Client: What surface of the target does the binder cover?

Consultant: Mainly a loop and a neighboring strand of bis(5'-nucleosyl)-tetraphosphatase (asymmetrical) from Amygdalobacter. The binder is a nanobody. Every complex we discuss is modeled, so structures and outcomes alike are predictions rather than measurements.

Client: Here is the target: MAREKSCGAIAFTCLNGVRYYVIVQQIDGHHGFPKGHVEGDESEIMTAMREIKEETGLEPKIMHGFRYEDSYLLPNKADTLKQVIYFLAEYSNQILVPQASEIKQIELLPYDEAYQRLEYYSLKRALHLAEHFLQTSK

And the starting nanobody: QVQLQESGGGLVQPGGSLRLSCIASGRTSSLYAMGWFRQVPGKERTFVSGIRLDSGNTYYVNSVKGRFTISRDRAKNTVYLQMNSLKPEDTAVYYCAAQSPDPGKYYWGQGTQVTVSS

Co-folded model of the target and the binder:
């Protein structure tokens, strides 16, 4: 059984009392959160931080107590299990610029619009759990 | 190690234009990105636009798309913000910012006032 592992984060910022989530559109057109493959001896958090900076330019702060895992078989690779880990991370006062080679566009969206923008139910669930976590944690 | 100097602010009528400039000096060769923020008194500073210095890729917040254009002159280490179709809500102090490859290392200018008023 081959394994692939990616890490990223649900990144957000607050402006005038409103939370905005960072939603990236991949070159293939699907929407999601910034993420990428683990390299070398990186921890999950190191991978997430590196990929967020590469794809968006952001250096957010990882929030304690949130870790979402999704695992699935890859449709194009026999006997390969894909694992994706998402943390939750806040940023403020940072330059946001997409990496053109992998990212078609980036949107800053409030929860309802971000939820509708995500095509995959696993990502909608991750976003819902993140929003719930933020509403109940202080 | 990096100093940023803004210029080009001023008073303009609604619908008018201004061009802000930001000259970077010091150890500028490794700067990763530059951008513009703006701040209204009593409110948080907010991001306006950015440019990657390695690729030239740009980004604009929705409220300024189609009206503002960020650009650069590599030879002069200068970034510009062309602001067209200015509205009263664009009134703010505009700050230039730069990011180096070093984690968490941001540089800020002193700010330039833009006032859009009839």
């Amino acid at each position: 059984m081959a394994r692939e592992k990616s890490c990223g984060a649900i990144a957000f910022t607050c402006l005038n009392g409103v939370r905005y989530y960072v939603i990236v559109q991949q070159i293939d057109g699907h929407h999601g959160f910034p993420k990428g493959h683990v390299e070398g001896d990186e921890s999950e958090i190191m991978t997430a931080m590196r990929e967020i900076k590469e794809e968006t330019g952001l250096e957010p702060k990882i929030m304690h107590g949130f870790r979402y895992e999704d695992s699935y078989l890859l449709p194009n690779k026999a006997d390969t299990l894909k694992q994706v880990i998402y943390f939750l991370a806040e940023y403020s006062n940072q330059i946001l610029v997409p990496q053109a080679s992998e990212i078609k566009q980036i949107e800053l969206l409030p929860y309802d619009e971000a939820y509708q923008r995500l095509e995959y139910y696993s990502l909608k669930r991750a976003l819902h759990l993140a929003e719930h976590f933020l509403q109940t944690s202080k | 190690q990096v100093q940023l100097q803004e210029s080009g602010g001023g008073l303009v009528q609604p619908g008018g234009s201004l061009r802000l400039s930001c000259i970077a000096s010091g150890r500028t060769s490794s700067l990763y990105a530059m951008g513009w923020f703006r701040q209204v008194p009593g409110k948080e500073r907010t991001f306006v636009s950015g440019i990657r210095l390695d690729s030239g890729n740009t980004y604009y917040v929705n409220s300024v798309k189609g009206r503002f254009t960020i650009s650069r002159d590599r030879a002069k280490n200068t970034v510009y913000l062309q602001m067209n179709s200015l509205k009263p809500e664009d009134t703010a102090v505009y700050y230039c910012a730069a990011q180096s490859p070093d984690p968490g290392k941001y540089y800020w200018g002193q700010g330039t006032q833009v006032t859009v008023s009839s």

Numbering runs sequentially along each chain, with no antibody scheme. Where do they meet?

Consultant: The target's loop from Asn93 to Pro98 lies against the binder's framework residues Phe37, Phe47 and Trp108 and parts of all three CDRs. Each variant is compared with the template, meaning the best design so far.

Client: Would Gly50Ser/Tyr106Phe bind less well than the starting template?

Consultant: Yes, far less well, by prediction. The binder's Gly50 in CDR2 grazes target Ile95 and Val97, and its Tyr106 in CDR3 rests on target Gln94. One gains a side chain and the other loses a hydroxyl, but the variant has no reliable placement to show which matters.

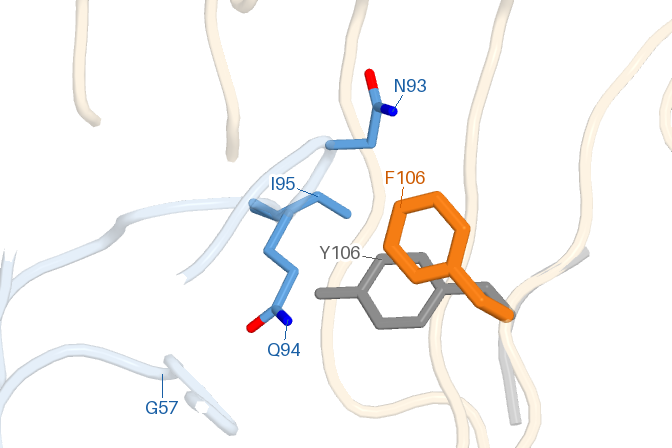
Tyr106Phe laid onto the template's pose near target Gln94 and Ile95, with the old side chain gray, the new one orange and target residues blue. Each close-up shows one of several predicted models, with close polar atoms joined by dashes; the text counts only contacts that most of the models share.

Client: What does Tyr32Ser/Gly35Asp do to affinity?

Consultant: It sharply lowers predicted affinity, leaving no dependable pose. In CDR1, Tyr32 only brushes target Lys53 and Gly57, and Gly35 brushes target Ile95. A carboxylate beside that hydrophobic side chain could be costly, though the changes are not separated.

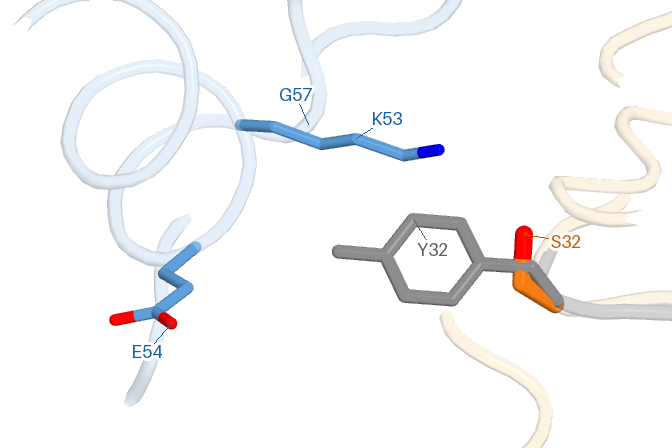
Tyr32Ser laid onto the template's pose near target Lys53, Glu54 and Gly57.

Client: Is binding enhanced by Tyr59Val/Ala97Trp?

Consultant: No, it is predicted to diminish. Tyr59 in CDR2 covers target Leu96, Val97, Pro98 and Ile106, and hydrogen bonds to the Ile106 backbone. The variant docks differently, with Val59 and CDR3's Trp97 both on target Ile95, which Ala97 only skims. Valine may be too short for the old patch, or tryptophan too bulky for the old pose.

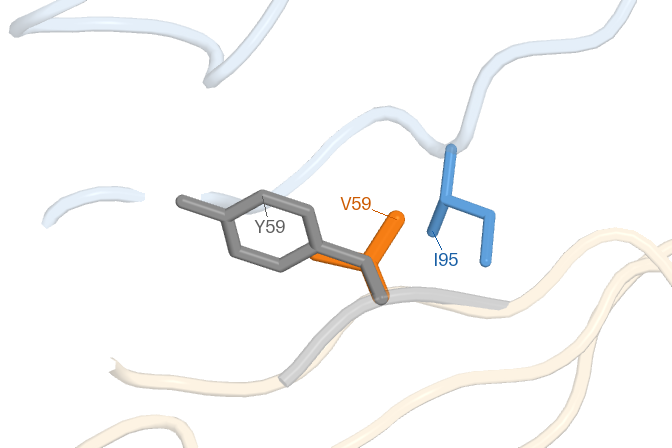
Tyr59Val beside target Ile95, with the old binder laid onto the new pose.

Client: Which binds more tightly, Tyr59Thr/Gly104Leu or the template?

Consultant: The template, by a wide predicted margin; the variant finds no convincing pose. Threonine probably cannot span the patch that Tyr59 covers. Leucine also replaces a flexible CDR3 glycine at the edge of target Glu59, so either change could contribute.

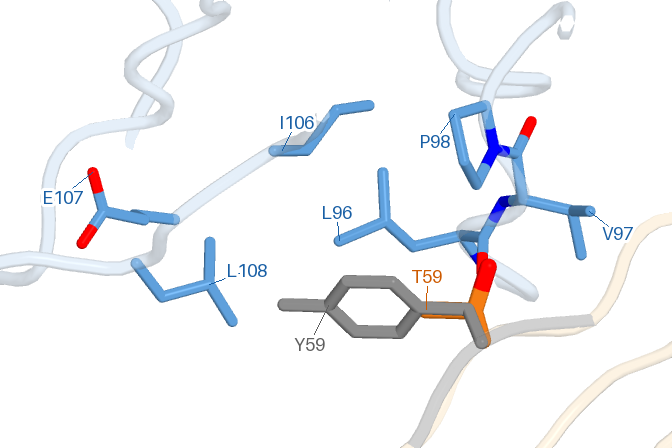
Tyr59Thr laid onto the template's pose near target Leu96, Val97, Pro98 and Ile106.

Client: I'm worried Tyr59Trp/Asp102Ser might wreck binding. Should I be?

Consultant: Yes, binding is predicted to worsen. The binder shifts, taking Trp59 off the tyrosine's patch and onto target Asn93, Gln94 and Ile95. In CDR3, Asp102 lies just within reach of target Glu59, whereas Ser102 grazes target Leu108, Leu109 and Glu113. A larger ring apparently does not guarantee the same fit.

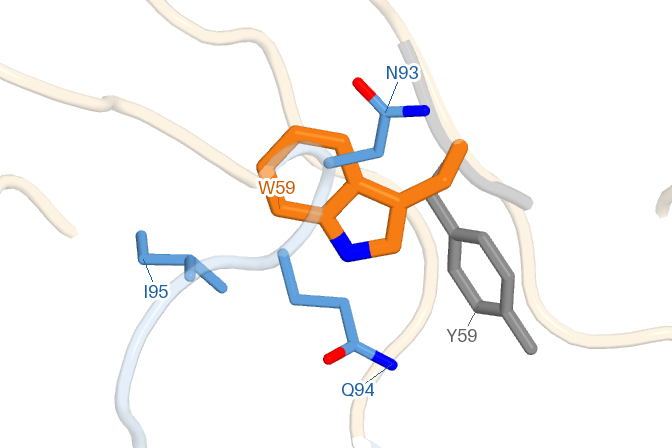
Tyr59Trp near target Asn93, Gln94 and Ile95, with the old binder laid onto the new pose.

Client: Should Gly50Ser/Pro103Leu be considered a downgrade?

Consultant: Yes, a large predicted downgrade, with no trustworthy pose. Serine again replaces the glycine facing target Ile95 and Val97, while CDR3 loses a rigid proline near target Glu59. The recurrence casts suspicion on Ser50, but such light starting contacts do not explain the loss.

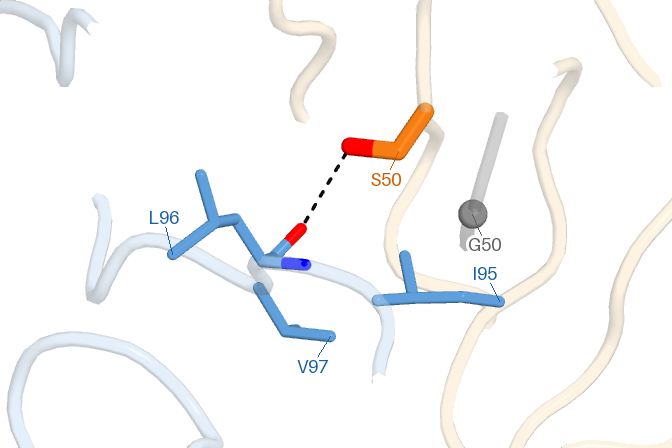
Gly50Ser beside target Ile95, Leu96 and Val97.

Client: Would Arg52Ile/Tyr106Arg bind less well than the template?

Consultant: Yes, much less well in the model, which cannot place it securely. Arg52 in CDR2 lies against target Val97 and hydrogen bonds to the backbones of target Glu54 and Val97, bonds an isoleucine side chain cannot make. Arg106 also swaps the ring on target Gln94 for a flexible, charged group.

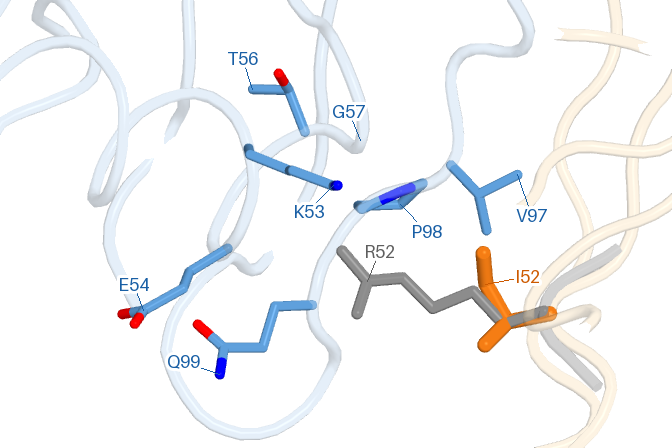
Arg52Ile laid onto the template's pose near target Glu54, Val97 and Gln99.

Client: How does Tyr32His/Tyr106Trp affect affinity?

Consultant: Predicted affinity falls steeply, and no clear pose emerges. Both positions stay aromatic, but Tyr32 hardly engages the target, whereas Tyr106 sits on target Gln94. I suspect tryptophan's shape or missing hydroxyl, without being able to exclude the histidine.

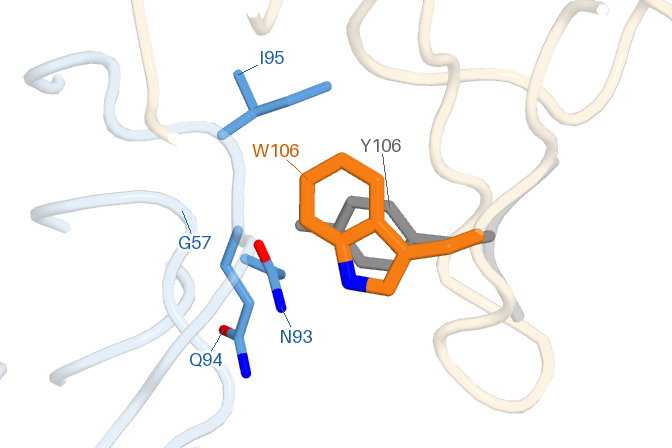
Tyr106Trp laid onto the template's pose near target Asn93, Gln94 and Ile95.

Client: Does Pro101Met/Pro103Tyr enhance binding?

Consultant: Yes, predicted binding improves, and this becomes the template. The two CDR3 prolines only skim target Lys53 and Glu59. Now the Met101 backbone hydrogen bonds to target Lys53, and Tyr103 lies against target Met49 and Glu59. The binder's Gln99 also gains a hydrogen bond to the target's Gly57 backbone. Removing both prolines may let CDR3 settle closer.

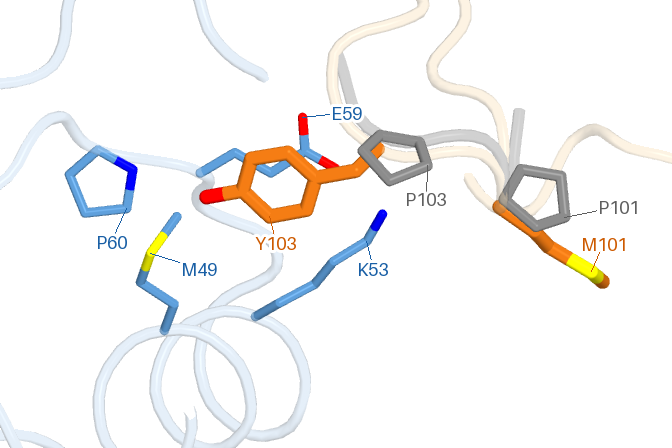
Pro101Met/Pro103Tyr with target Met49, Lys53 and Glu59.

Client: Compare Arg52Asn/Tyr59Met with that template: which binds more tightly?

Consultant: The variant is predicted to, so both changes carry forward. Asn52 trades arginine's backbone bonds and packing for a hydrogen bond to target Gln99. Met59 gives up target Pro98 and the bond to Ile106, but still touches Leu96, Val97 and Ile106 and adds Glu107. A flexible, nonpolar chain plausibly suits that patch, though the credit cannot be divided. Elsewhere, the binder's Tyr32 bonds to target Lys53, Ala97 takes over from Ala33 against target Ile95, and Tyr103 leaves target Met49.

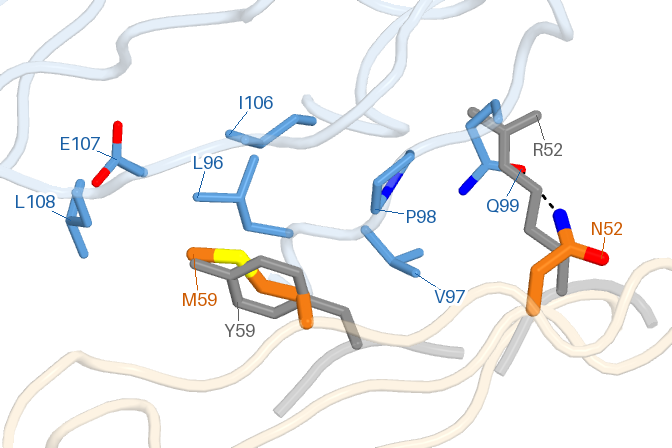
Arg52Asn/Tyr59Met with target Leu96, Val97, Gln99, Ile106 and Glu107.

Client: Should I worry that Ala97Leu/Tyr103Asn might wreck binding?

Consultant: Yes, it is predicted to worsen greatly. Leu97 extends alanine's contact with target Ile95 to Gln94, but Asn103 loses tyrosine's hold on target Glu59. The binder's Phe37 leaves target Ile95, Tyr32 loses its bond to target Lys53, and Gln99 switches its backbone partner from target Gly57 to Ile95. Leucine's bulk may disturb the fit around Ile95, or CDR3 may miss the ring.

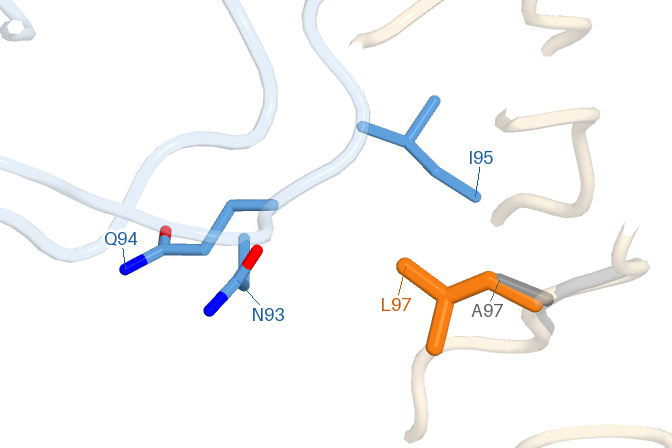
Ala97Leu beside target Asn93, Gln94 and Ile95.

Client: Is Asp54Lys/Gln99Lys a downgrade from the template?

Consultant: No, a predicted upgrade, and it becomes the template. The binder's Lys99 keeps the bond to the target's Gly57 backbone and adds a salt bridge to target Glu59, apparently offsetting the loss of Tyr103's and Gly104's contacts with that glutamate. Tyr32 loses its bond, while Ala33 meets target Ile95 again and Asn52 rests on target Val97. Position 54 in CDR2 makes no lasting contact either way, so the salt bridge is the likelier cause, although the charge reversal could help too.

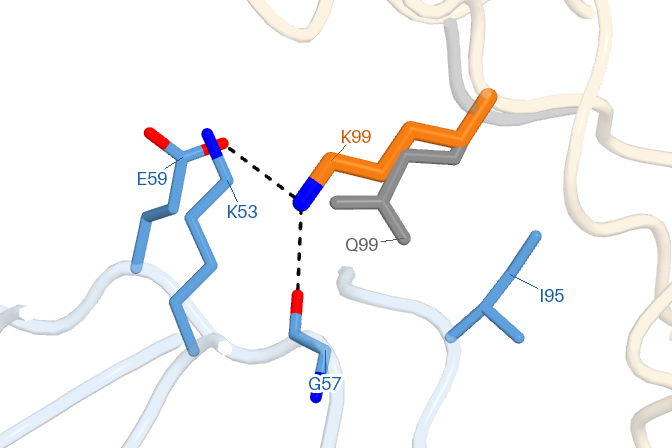
Gln99Lys with target Lys53, Gly57 and Glu59.

Client: Would Met59Tyr/Lys99Gln bind less well?

Consultant: Yes, less well, by prediction. Tyr59 regains target Pro98 but drops Glu107, and the binder's Gln99 keeps the Gly57 bond without the salt bridge. Met101 and Tyr103 recover contacts, yet framework residues Lys43, Glu44 and Thr46 lose theirs with target Leu15 and Asn16. This supports Met59 and Lys99 as a pair without isolating either.

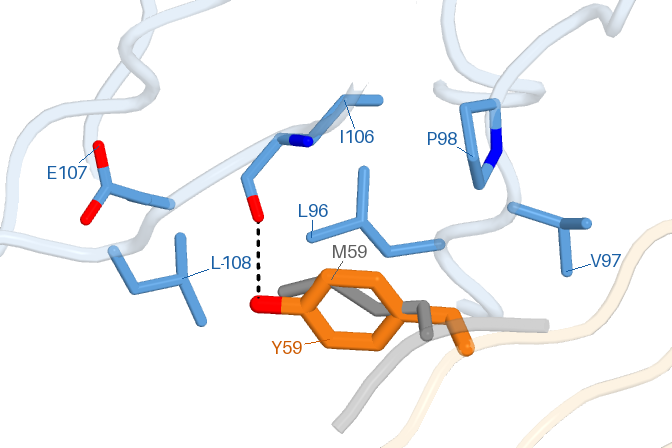
Met59Tyr with target Leu96, Val97, Pro98, Ile106 and Glu107.

Client: What happens to affinity with Gly35Met/Met59Trp?

Consultant: It drops heavily in the prediction, with no credible pose. Methionine adds a long side chain where Gly35 just clears target Ile95, and tryptophan puts a rigid double ring where Met59 fits against target Leu96, Val97 and Ile106. Crowding at either site is plausible.

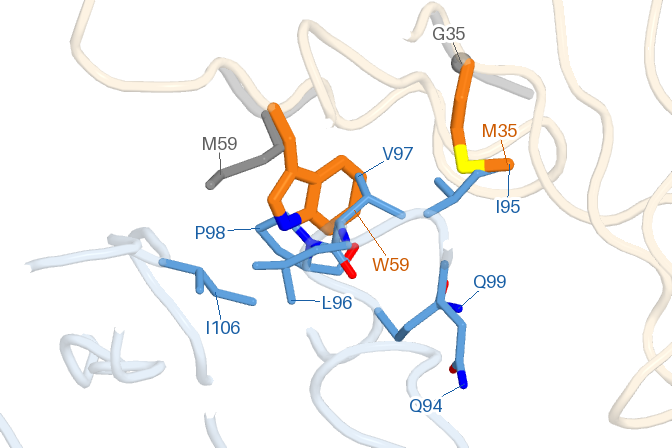
Gly35Met/Met59Trp laid onto the template's pose near target Ile95, Leu96, Val97 and Ile106.

Client: Is binding enhanced by Gly50Ser/Tyr106Asn?

Consultant: No, predicted binding is greatly diminished. Ser50 does fit, touching target Val97 and bonding to the Leu96 backbone, but the binder's Asn52 loses target Val97 and Gln99, and its Asn57 loses a bond to the Pro98 backbone. In this template, Tyr106 covers target Gln94 and Ile95 and bonds to the Ile95 backbone; Asn106 offers only a bond to the target's Asn93 backbone. The new bonds seem a poor exchange.

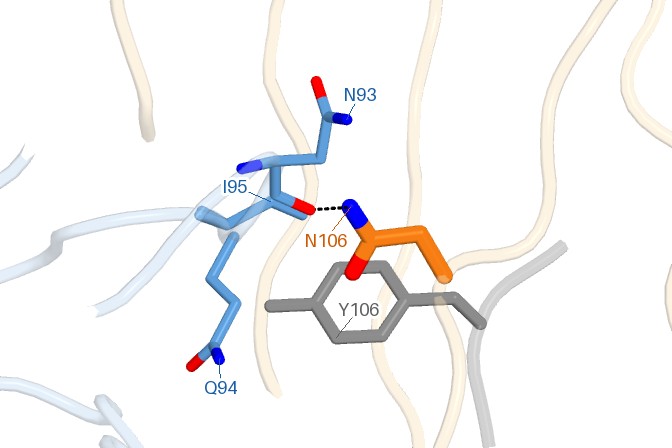
Tyr106Asn with target Asn93, Gln94 and Ile95.

Client: Which binds more tightly, Tyr32Glu/Gly104Thr or the template?

Consultant: Neither; they look equivalent in the model, so the template stays. Tyr32 grazes target Lys53, Gly57 and Gln99, and Glu32 only the last. Thr104 packs and hydrogen bonds against target Glu59, which glycine merely approaches, while the binder's Trp108 leaves target Asn93. Either these edge positions are tolerant or gains and losses cancel.

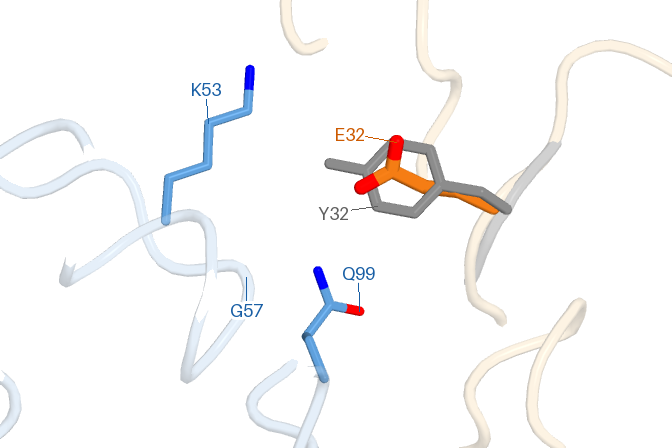
Tyr32Glu near target Lys53, Gly57 and Gln99.

Client: I'm worried about what Gly35Asn/Gly50Asp might do to binding. Should I be?

Consultant: Yes, a severe loss is predicted, and the variant has no settled pose. Both glycines face target Ile95, and Gly50 also borders Val97. Pressing an amide and a carboxylate against those hydrophobic residues probably costs both space and hydration.

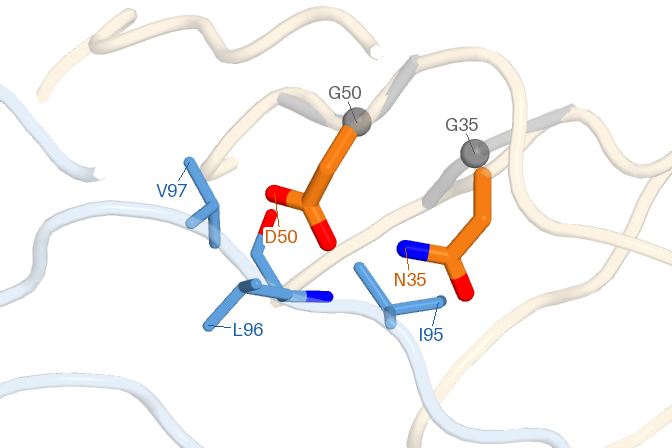
Gly35Asn/Gly50Asp laid onto the template's pose near target Ile95, Leu96 and Val97.

Client: Should we count Tyr32Phe/Tyr106Phe as a downgrade?

Consultant: Yes, a major one, as modeled. Phe32 makes firmer contact with target Gln99, and Phe106 still covers target Gln94 and Ile95. But the bond to the Ile95 backbone disappears, as does Trp108's contact with target Asn93. Since position 32 can accept glutamate, Tyr106's hydroxyl is the likelier loss, though that remains an inference.

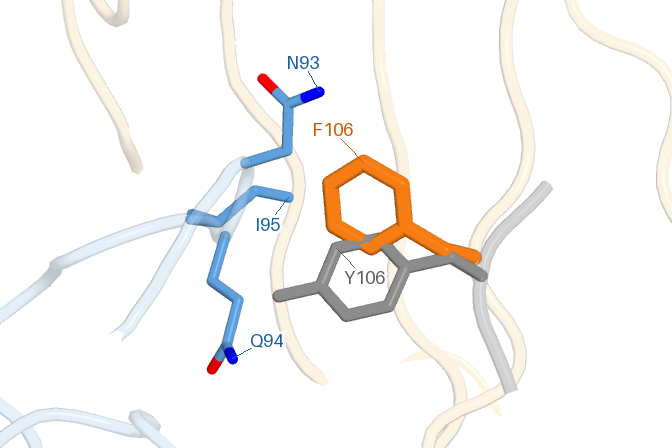
Tyr106Phe with target Asn93, Gln94 and Ile95.

Client: Which design comes out best overall?

Consultant: The one carrying Arg52Asn/Asp54Lys/Tyr59Met/Gln99Lys/Pro101Met/Pro103Tyr. It is predicted to bind far better than the start, with a confidently modeled interface.

Its sequence is: QVQLQESGGGLVQPGGSLRLSCIASGRTSSLYAMGWFRQVPGKERTFVSGINLKSGNTMYVNSVKGRFTISRDRAKNTVYLQMNSLKPEDTAVYYCAAKSMDYGKYYWGQGTQVTVSS

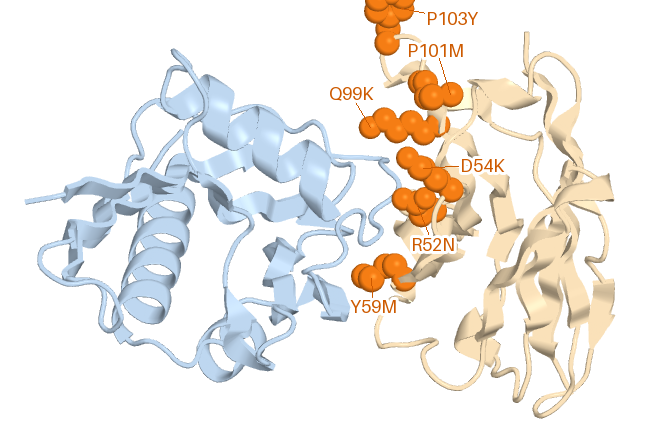
The whole final complex, with the target pale blue, the binder pale orange and side chains that differ from the start as orange spheres.

Client: So what does this target want from a binder?

Consultant: The predictions favor a snug, nonpolar seat for target Ile95, formed by the binder's Phe37, Phe47 and Tyr106, with small residues around it: Ala33, Gly35, Gly50 and Ala97. They favor tyrosine at 106 for both ring and hydroxyl, and flexible methionine at 59 across target Leu96, Val97 and Ile106. Around that core, they favor the binder's Asn52 and Asn57 bonding to target Gln99 and the Pro98 backbone, and a positive Lys99 reaching target Glu59, in a CDR3 without prolines at 101 and 103. Framework residues 43 to 46 add contacts with target Leu15, Asn16 and Asn93.

They argue against enlarging positions 35, 50 or 97, replacing Tyr106, or putting a short branched residue or tryptophan at 59. Because every variant pairs two changes, these are consistent patterns rather than isolated effects.